# Side-chain edits in a minibinder against a CoA-binding domain

The surface covered by the binder combined small and aliphatic hydrophobic residues with a tyrosine and several basic side chains, spread over helices and loops. It belonged to a CoA-binding domain-containing protein from Flavobacteriaceae, and the binder was an 82-residue minibinder.

Target sequence: MTDKKTLVMGASLKPRRYSYLAVKRLVNNGFETVGFGRVGGTLESAKITSNLEEIKRIQDIHTITLYLNKNNQEPYYEFIQNLLPKRVIFNPGTENPEFEAELREAGIEAIQACTLVMLAAGTY

Starting binder: GMKVRDFLYAENKDGDLILLVDVYDPDEKDPDLAPYAVLAKASNIAKGEVDLEFLEVPSVFSKEVVEMIRRETIEFVQSLLQ

Predicted starting complex, target first:
């Protein structure tokens, strides 16, 4: 469980956001978690930063879970691929078939799934 | 009042159904706020039963809202078993 260090892209400190719940659930399930979002802060034990340079310094990100729609993903295509995660999860509303195909060509697993359901079901 | 908008779900390894219940307030005007999420587990579905357990419920929900969510979730799971 602890070997799937996770980056939440589109992370939020607002309790009424699915990405907020995802950060909480990831931490409570024992996963090392970092967030990237518009407003920085701390949620549980996870740091959320608005500064991509801080994320680039993090080693061994296993999973990136996306809470950004297709259009808001575009600035991050190269950034995501350069992190070389094992997998990228496209939560509902974030589907991006063209980018998913590019990830697969680069050897990165691309999954359309709900992170909250995966965590609760024990399939994360 | 609160309303159920959608169900997201998956089966766990024990054969239970894990659900995220998307609950929204139709009076909420901020388009950027996510709906409330309720996590639930439905067990004994192989026997044709729906034993529903809530795994997480927002504390702001009244008993009446929780009972509405339970009823709708049971009905949804029953419809999947048809």

In the starting model, the binder's strands lay against target helix residues Tyr18, Arg25, Leu116, Ala120 and Ala121 and loop residues Pro92 and Cys114, while a binder loop met target Arg16 and Arg17. All structures and binding outcomes were computed rather than measured, and may be mistaken. Each variant was made from, and compared with, the best design up to that point, called the working design.

## P35T

Predicted binding after P35T was on par with that of the starting design. Proline and threonine at this position in the binder's third strand both rested against target Tyr18. The edit was not kept.

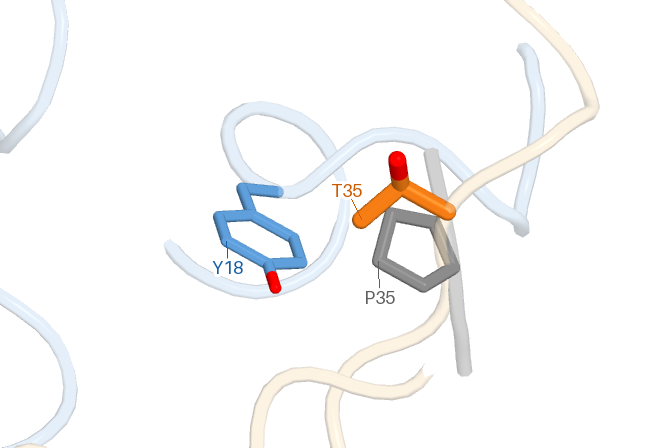
P35T beside target Tyr18, with the old side chain in gray, the new one in orange and the target residue in blue. Dashes in these pictures mark polar contacts in a single prediction; the text goes by what most predictions agree on, which may be fewer bonds.

## L39F

Once L39F was in the sequence, predicted affinity was far higher. Leu39, in the binder's third strand, had contacted only target Arg25, whereas phenylalanine also reached Leu116 and Ala120. Binder Leu20 gained contact with target Val117 as well. The larger ring probably filled space between the helix residues that leucine had left open. This variant became the working design.

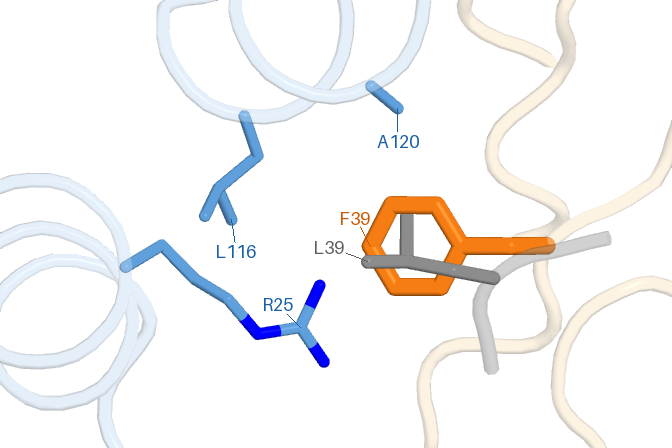
L39F with target Arg25, Leu116 and Ala120.

## L20E

The L20E variant was predicted to underperform the working design by a wide margin. Leu20, in the binder's second strand, had sat against target Leu116 and Val117. With glutamate, the binder could not be placed reliably on the target, plausibly because a charged group had replaced hydrophobic packing. Leucine was retained.

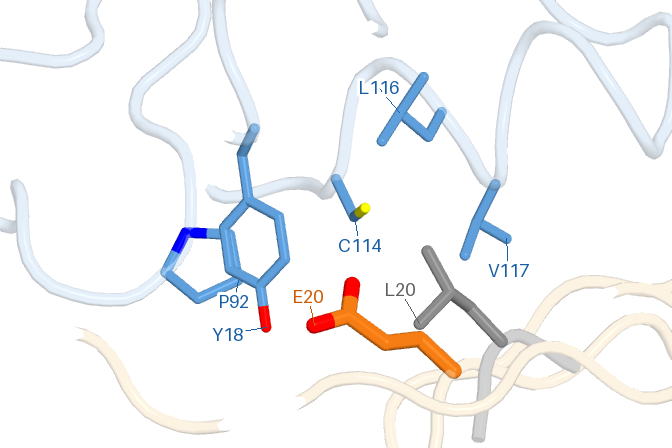
L20E among target Tyr18, Pro92, Cys114, Leu116 and Val117.

## F39Q

The computed effect of F39Q was strongly negative for binding. Binder Phe39 had spanned target Arg25, Leu116 and Ala120, and the glutamine variant gave no dependable model of the complex. A flexible polar amide was presumably a poor substitute for the ring on this largely nonpolar patch, and the edit was dropped.

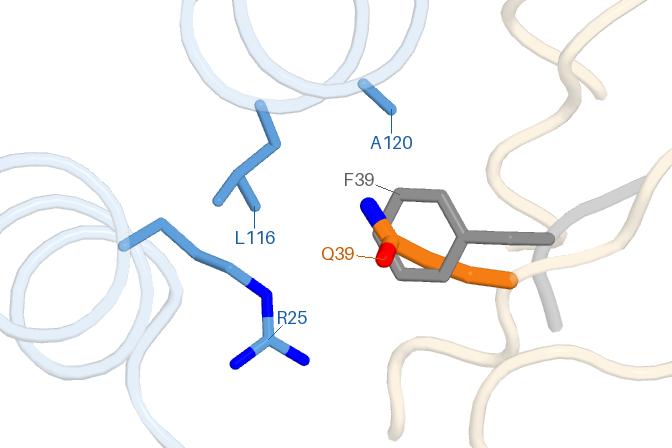
F39Q with target Arg25, Leu116 and Ala120.

## D32F

Modelled binding after D32F was far worse than that of the working design. There, Asp32 in the binder loop formed a salt bridge with target Lys14. Phenylalanine instead lay against target Arg17, with a backbone hydrogen bond to the same residue. These contacts apparently did not make up for removing a negative charge beside a basic loop, and Asp32 stayed.

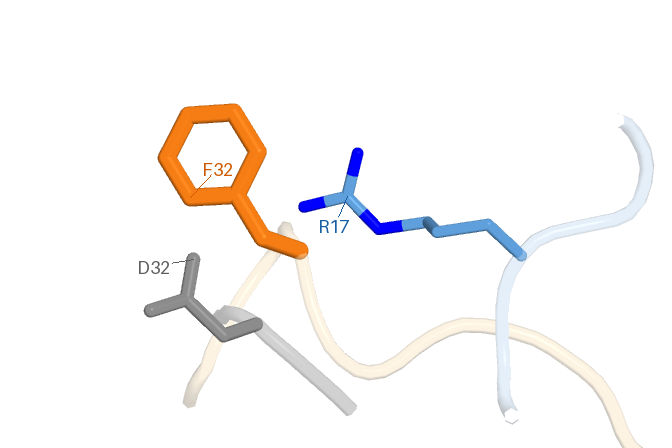
D32F near target Arg17, with the old binder laid onto the new pose.

## L20A

With L20A in place, expected affinity was far lower. Binder Leu20 had engaged target Leu116 and Val117, and its truncation left the binding arrangement uncertain. Because uncharged alanine fared poorly too, the loss of leucine's hydrophobic bulk offered a common explanation for this result and that of L20E. The edit was rejected.

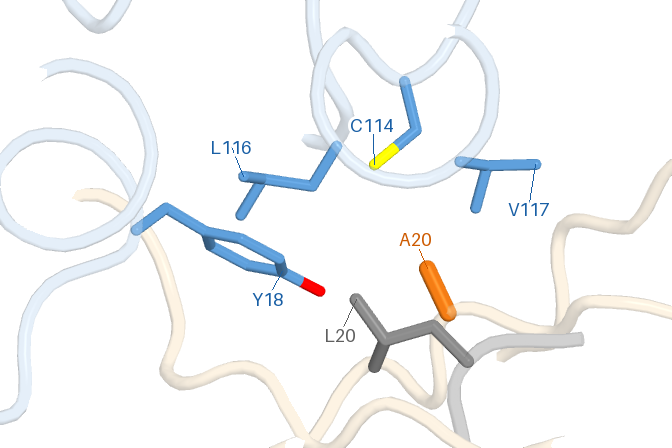
L20A among target Tyr18, Cys114, Leu116 and Val117.

## P35E

The P35E variant was predicted to perform like the working design. Binder Pro35 only grazed target Arg16 and Tyr18 in this background. Glutamate lay against Tyr18, hydrogen-bonded to it and made a backbone hydrogen bond to Arg16. Binder Leu33 also gained a backbone hydrogen bond to target Arg16, while binder Ala34 lost one. The added contacts brought no evident advantage, and the edit was not carried forward.

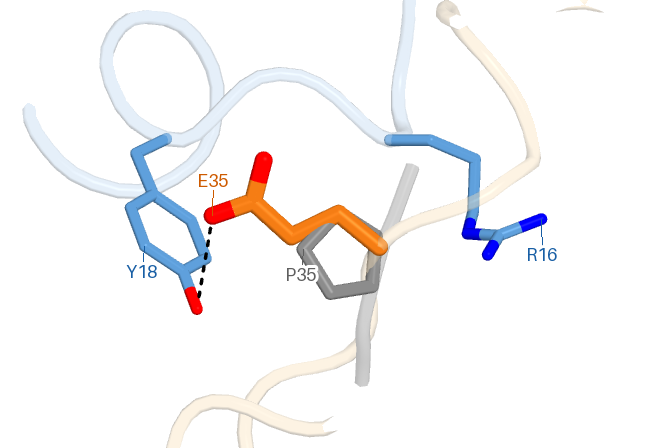
P35E with target Arg16 and Tyr18.

## Y36E

Y36E had a negative computed effect on binding. Tyr36, in the binder's third strand, had leaned on target Arg16, but glutamate found no lasting contact despite its complementary charge. The binder also lost the Asp32 salt bridge to target Lys14, the Ala34 backbone hydrogen bond to target Arg16 and the Leu20 contact with target Val117, although its Leu20 and Asp22 gained packing against target Tyr18. An aromatic face seemed to suit this position better than a carboxylate, and Tyr36 remained.

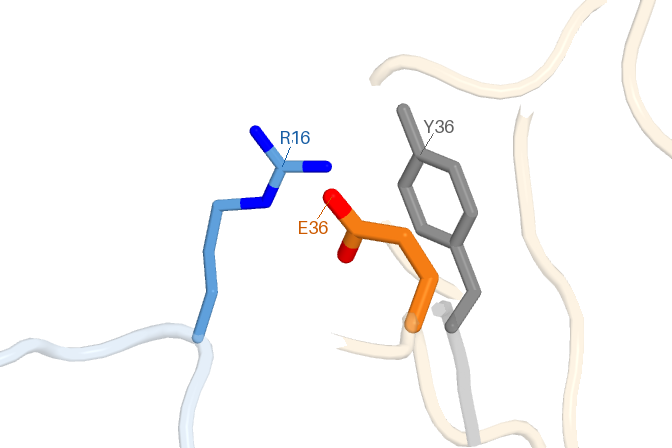
Y36E beside target Arg16.

## F39M

Predicted binding after F39M was far weaker than that of the working design. Methionine only brushed target Arg25, Leu116 and Ala120, where the ring had been seated. Binder Leu20 also lost target Val117, and binder Asp32 lost its salt bridge with target Lys14. Together with the leucine and glutamine results, this suggested that the site needed a broad, rigid ring and that hydrophobicity alone was insufficient. Phe39 was kept.

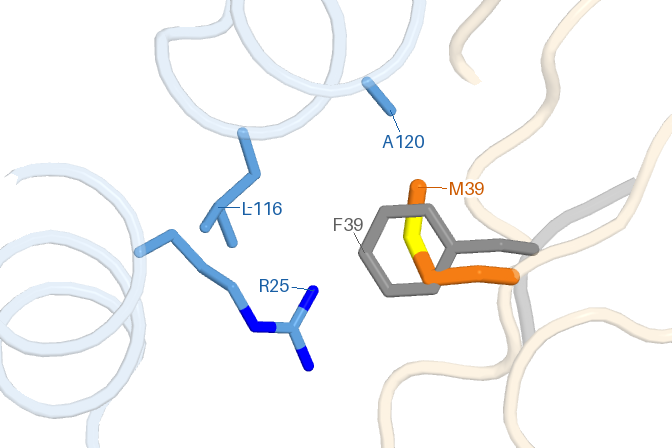
F39M with target Arg25, Leu116 and Ala120.

## L8F

Once L8F was introduced, modelled affinity was higher. At this position in the binder's first strand, phenylalanine contacted target Pro92 and Cys114 just as leucine had, while binder Leu20 lost contact with target Val117. The contacts did not explain the gain, though a flat ring may have covered these loop residues more fully. The edit joined L39F in the working design.

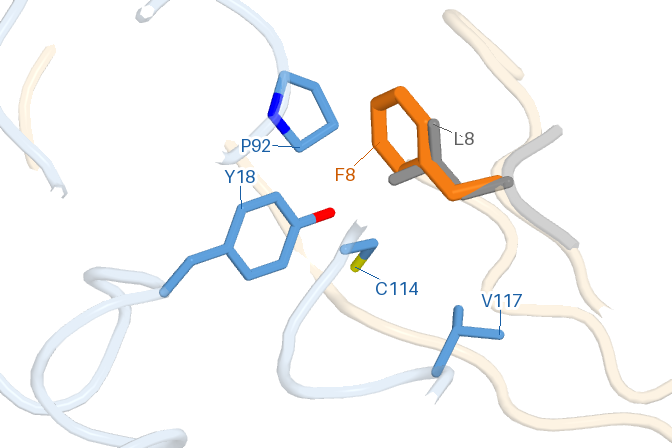
L8F among target Tyr18, Pro92, Cys114 and Val117.

## P35T

Assessed in the new background, P35T was predicted to outperform the working design. Binder Pro35 had made only glancing contact with target Arg16 and Tyr18, whereas threonine settled against Tyr18. Binder Ala34 lost its backbone hydrogen bond to target Arg16. The same edit had been neutral in the starting design, where proline already rested on Tyr18, so threonine may have helped by restoring a contact that had loosened. Contact alone was not a full explanation, since glutamate had also reached Tyr18 without benefit before L8F was present. Thr35 was carried forward.

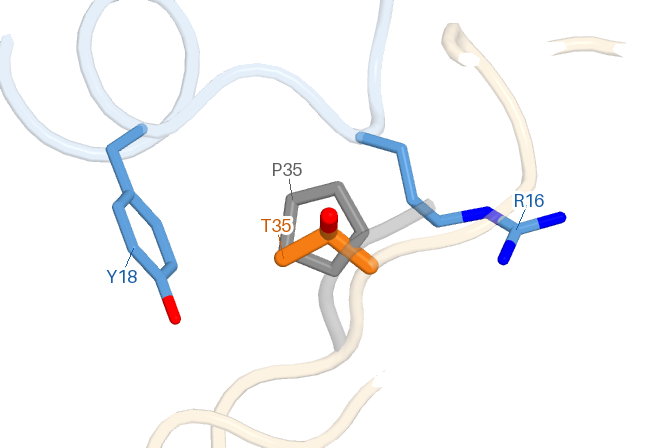
P35T with target Arg16 and Tyr18.

## E56K

The computed outcome of E56K was negative for binding. Glu56, in the binder's fourth strand, had formed a salt bridge with target Arg25, whereas lysine made no persistent contact. The charge reversal probably exchanged an attraction for a repulsion, and Glu56 was retained.

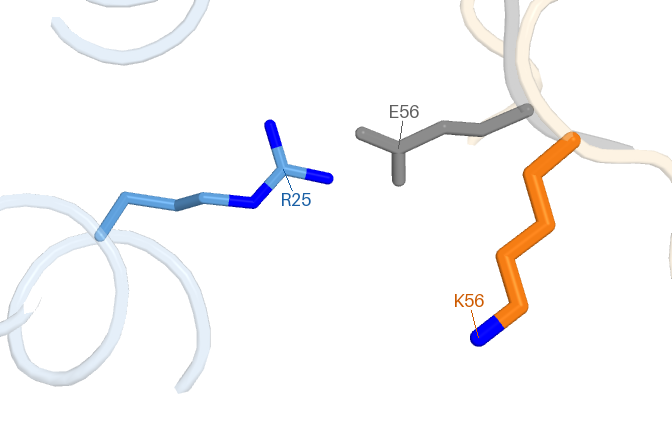
E56K beside target Arg25.

## E53S

Expected binding after E53S matched that of the working design. Neither glutamate nor serine at this position in the binder's fourth strand engaged the target consistently, which fitted the neutral result. The edit was not adopted.

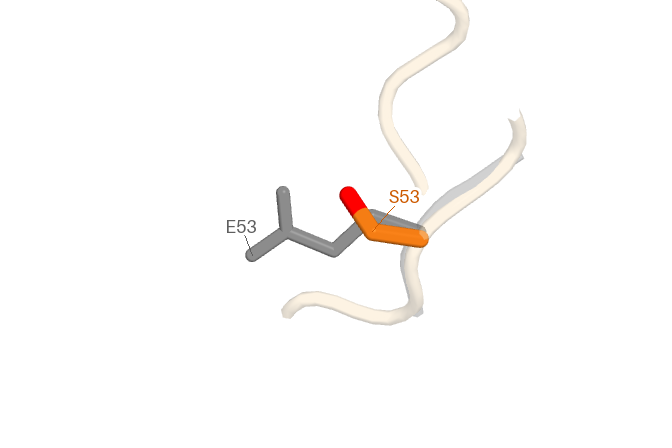
E53S, with no target residue close enough to be drawn.

## A34E

With A34E in the sequence, predicted affinity was essentially unchanged. Ala34 in the binder loop had no stable target contact by this stage, and glutamate made none either. Extra negative charge near the basic target loop seemed to offer little without a specific partner, and Ala34 stayed.

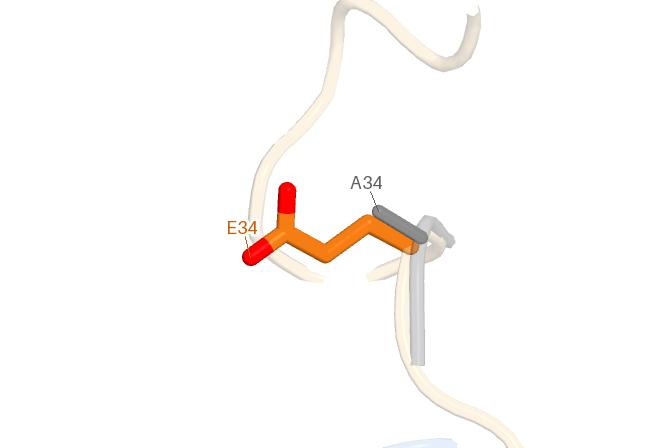
A34E, with no target residue near enough to appear.

## A10Y

The A10Y variant was predicted to fall far short of the working design. Ala10, in the binder's first strand, had lightly touched target Val117 and Ala121. Tyrosine contacted target Val117, Met118 and Thr123, and binder Leu20 regained target Val117. These added contacts did not account for the loss, although the large ring may have crowded a closely fitting part of the interface. The edit was discarded.

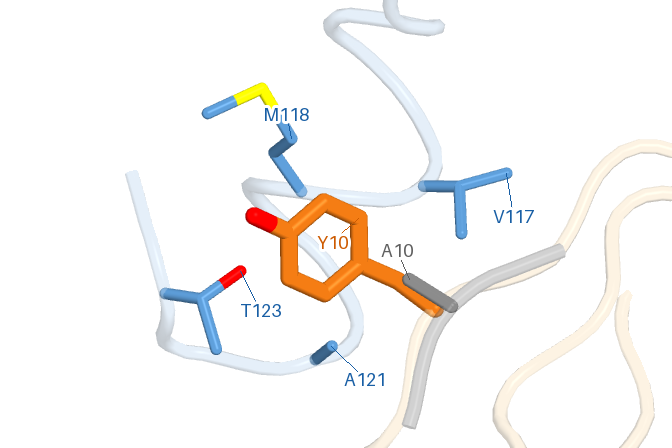
A10Y among target Val117, Met118, Ala121 and Thr123.

## Y36W

The computed effect of Y36W on binding was flat. Binder Tyr36 both lay against target Arg16 and hydrogen-bonded to it, and tryptophan preserved only the packing. Alongside Y36E, this suggested that the aromatic surface mattered more than the hydrogen bond. Tyrosine was kept.

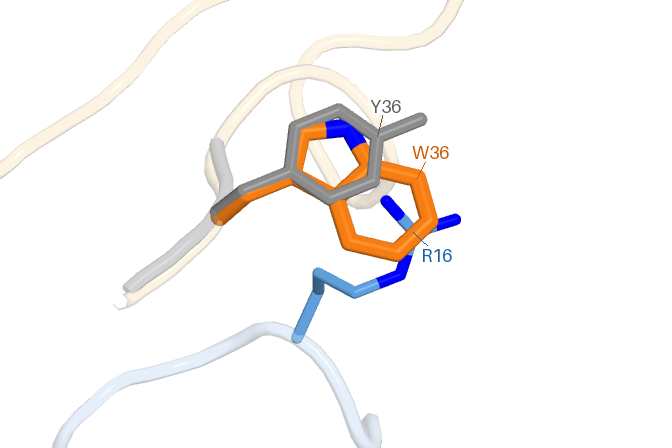
Y36W beside target Arg16.

## D22V

Modelled binding after D22V was worse than that of the working design. Asp22, in the binder's second strand, had hydrogen-bonded to target Tyr18 and nestled against it, whereas valine scarcely reached it. Binder Leu20, Thr35 and Ala37 all lost their packing against that tyrosine, although Thr35 gained a backbone hydrogen bond to target Arg16. The aspartate may therefore have held the tyrosine in position for its neighbours, and it was retained.

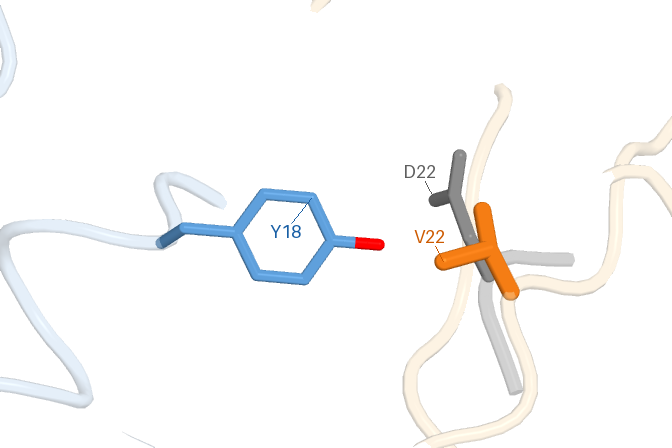
D22V beside target Tyr18.

## L8F/P35T/L39F

The best design overall carried L8F/P35T/L39F. It was predicted to bind far better than the starting design, and its interface was modelled with confidence.

Final binder: GMKVRDFFYAENKDGDLILLVDVYDPDEKDPDLATYAVFAKASNIAKGEVDLEFLEVPSVFSKEVVEMIRRETIEFVQSLLQ

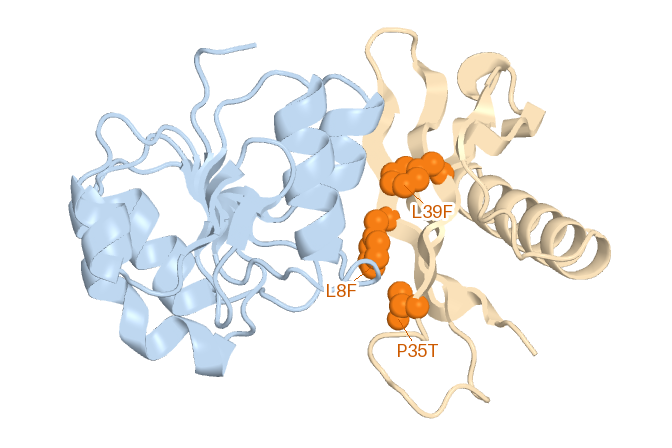
The final complex, with the target in pale blue, the binder in pale orange and the L8F/P35T/L39F side chains as orange spheres.

For this target, the predictions favored a hydrophobic strand face with side chains sized to each site. Binder Phe39 covered target Leu21, Arg25, Leu116 and Ala120, binder Phe8 covered target Pro92 and Cys114, and binder Leu20 met target Tyr18 and Leu116. Binder Asn12 and Ile18 contacted target Ala121 but were not varied. Around target Tyr18, the preferred binder residues were a hydrogen-bonding Asp22 and, with both phenylalanines present, Thr35. The target's basic residues were best served by an acid at binder position 32 for Lys14 and Arg17, an acid at 56 for Arg25, and an aromatic ring at 36 for Arg16.

The predictions argued against a non-aromatic residue at binder position 39, a small or charged one at 20, a bulky ring at 10 and an acid at 36, and against replacing the acids at 22, 32 and 56. Additional contacts did not by themselves signal better predicted binding.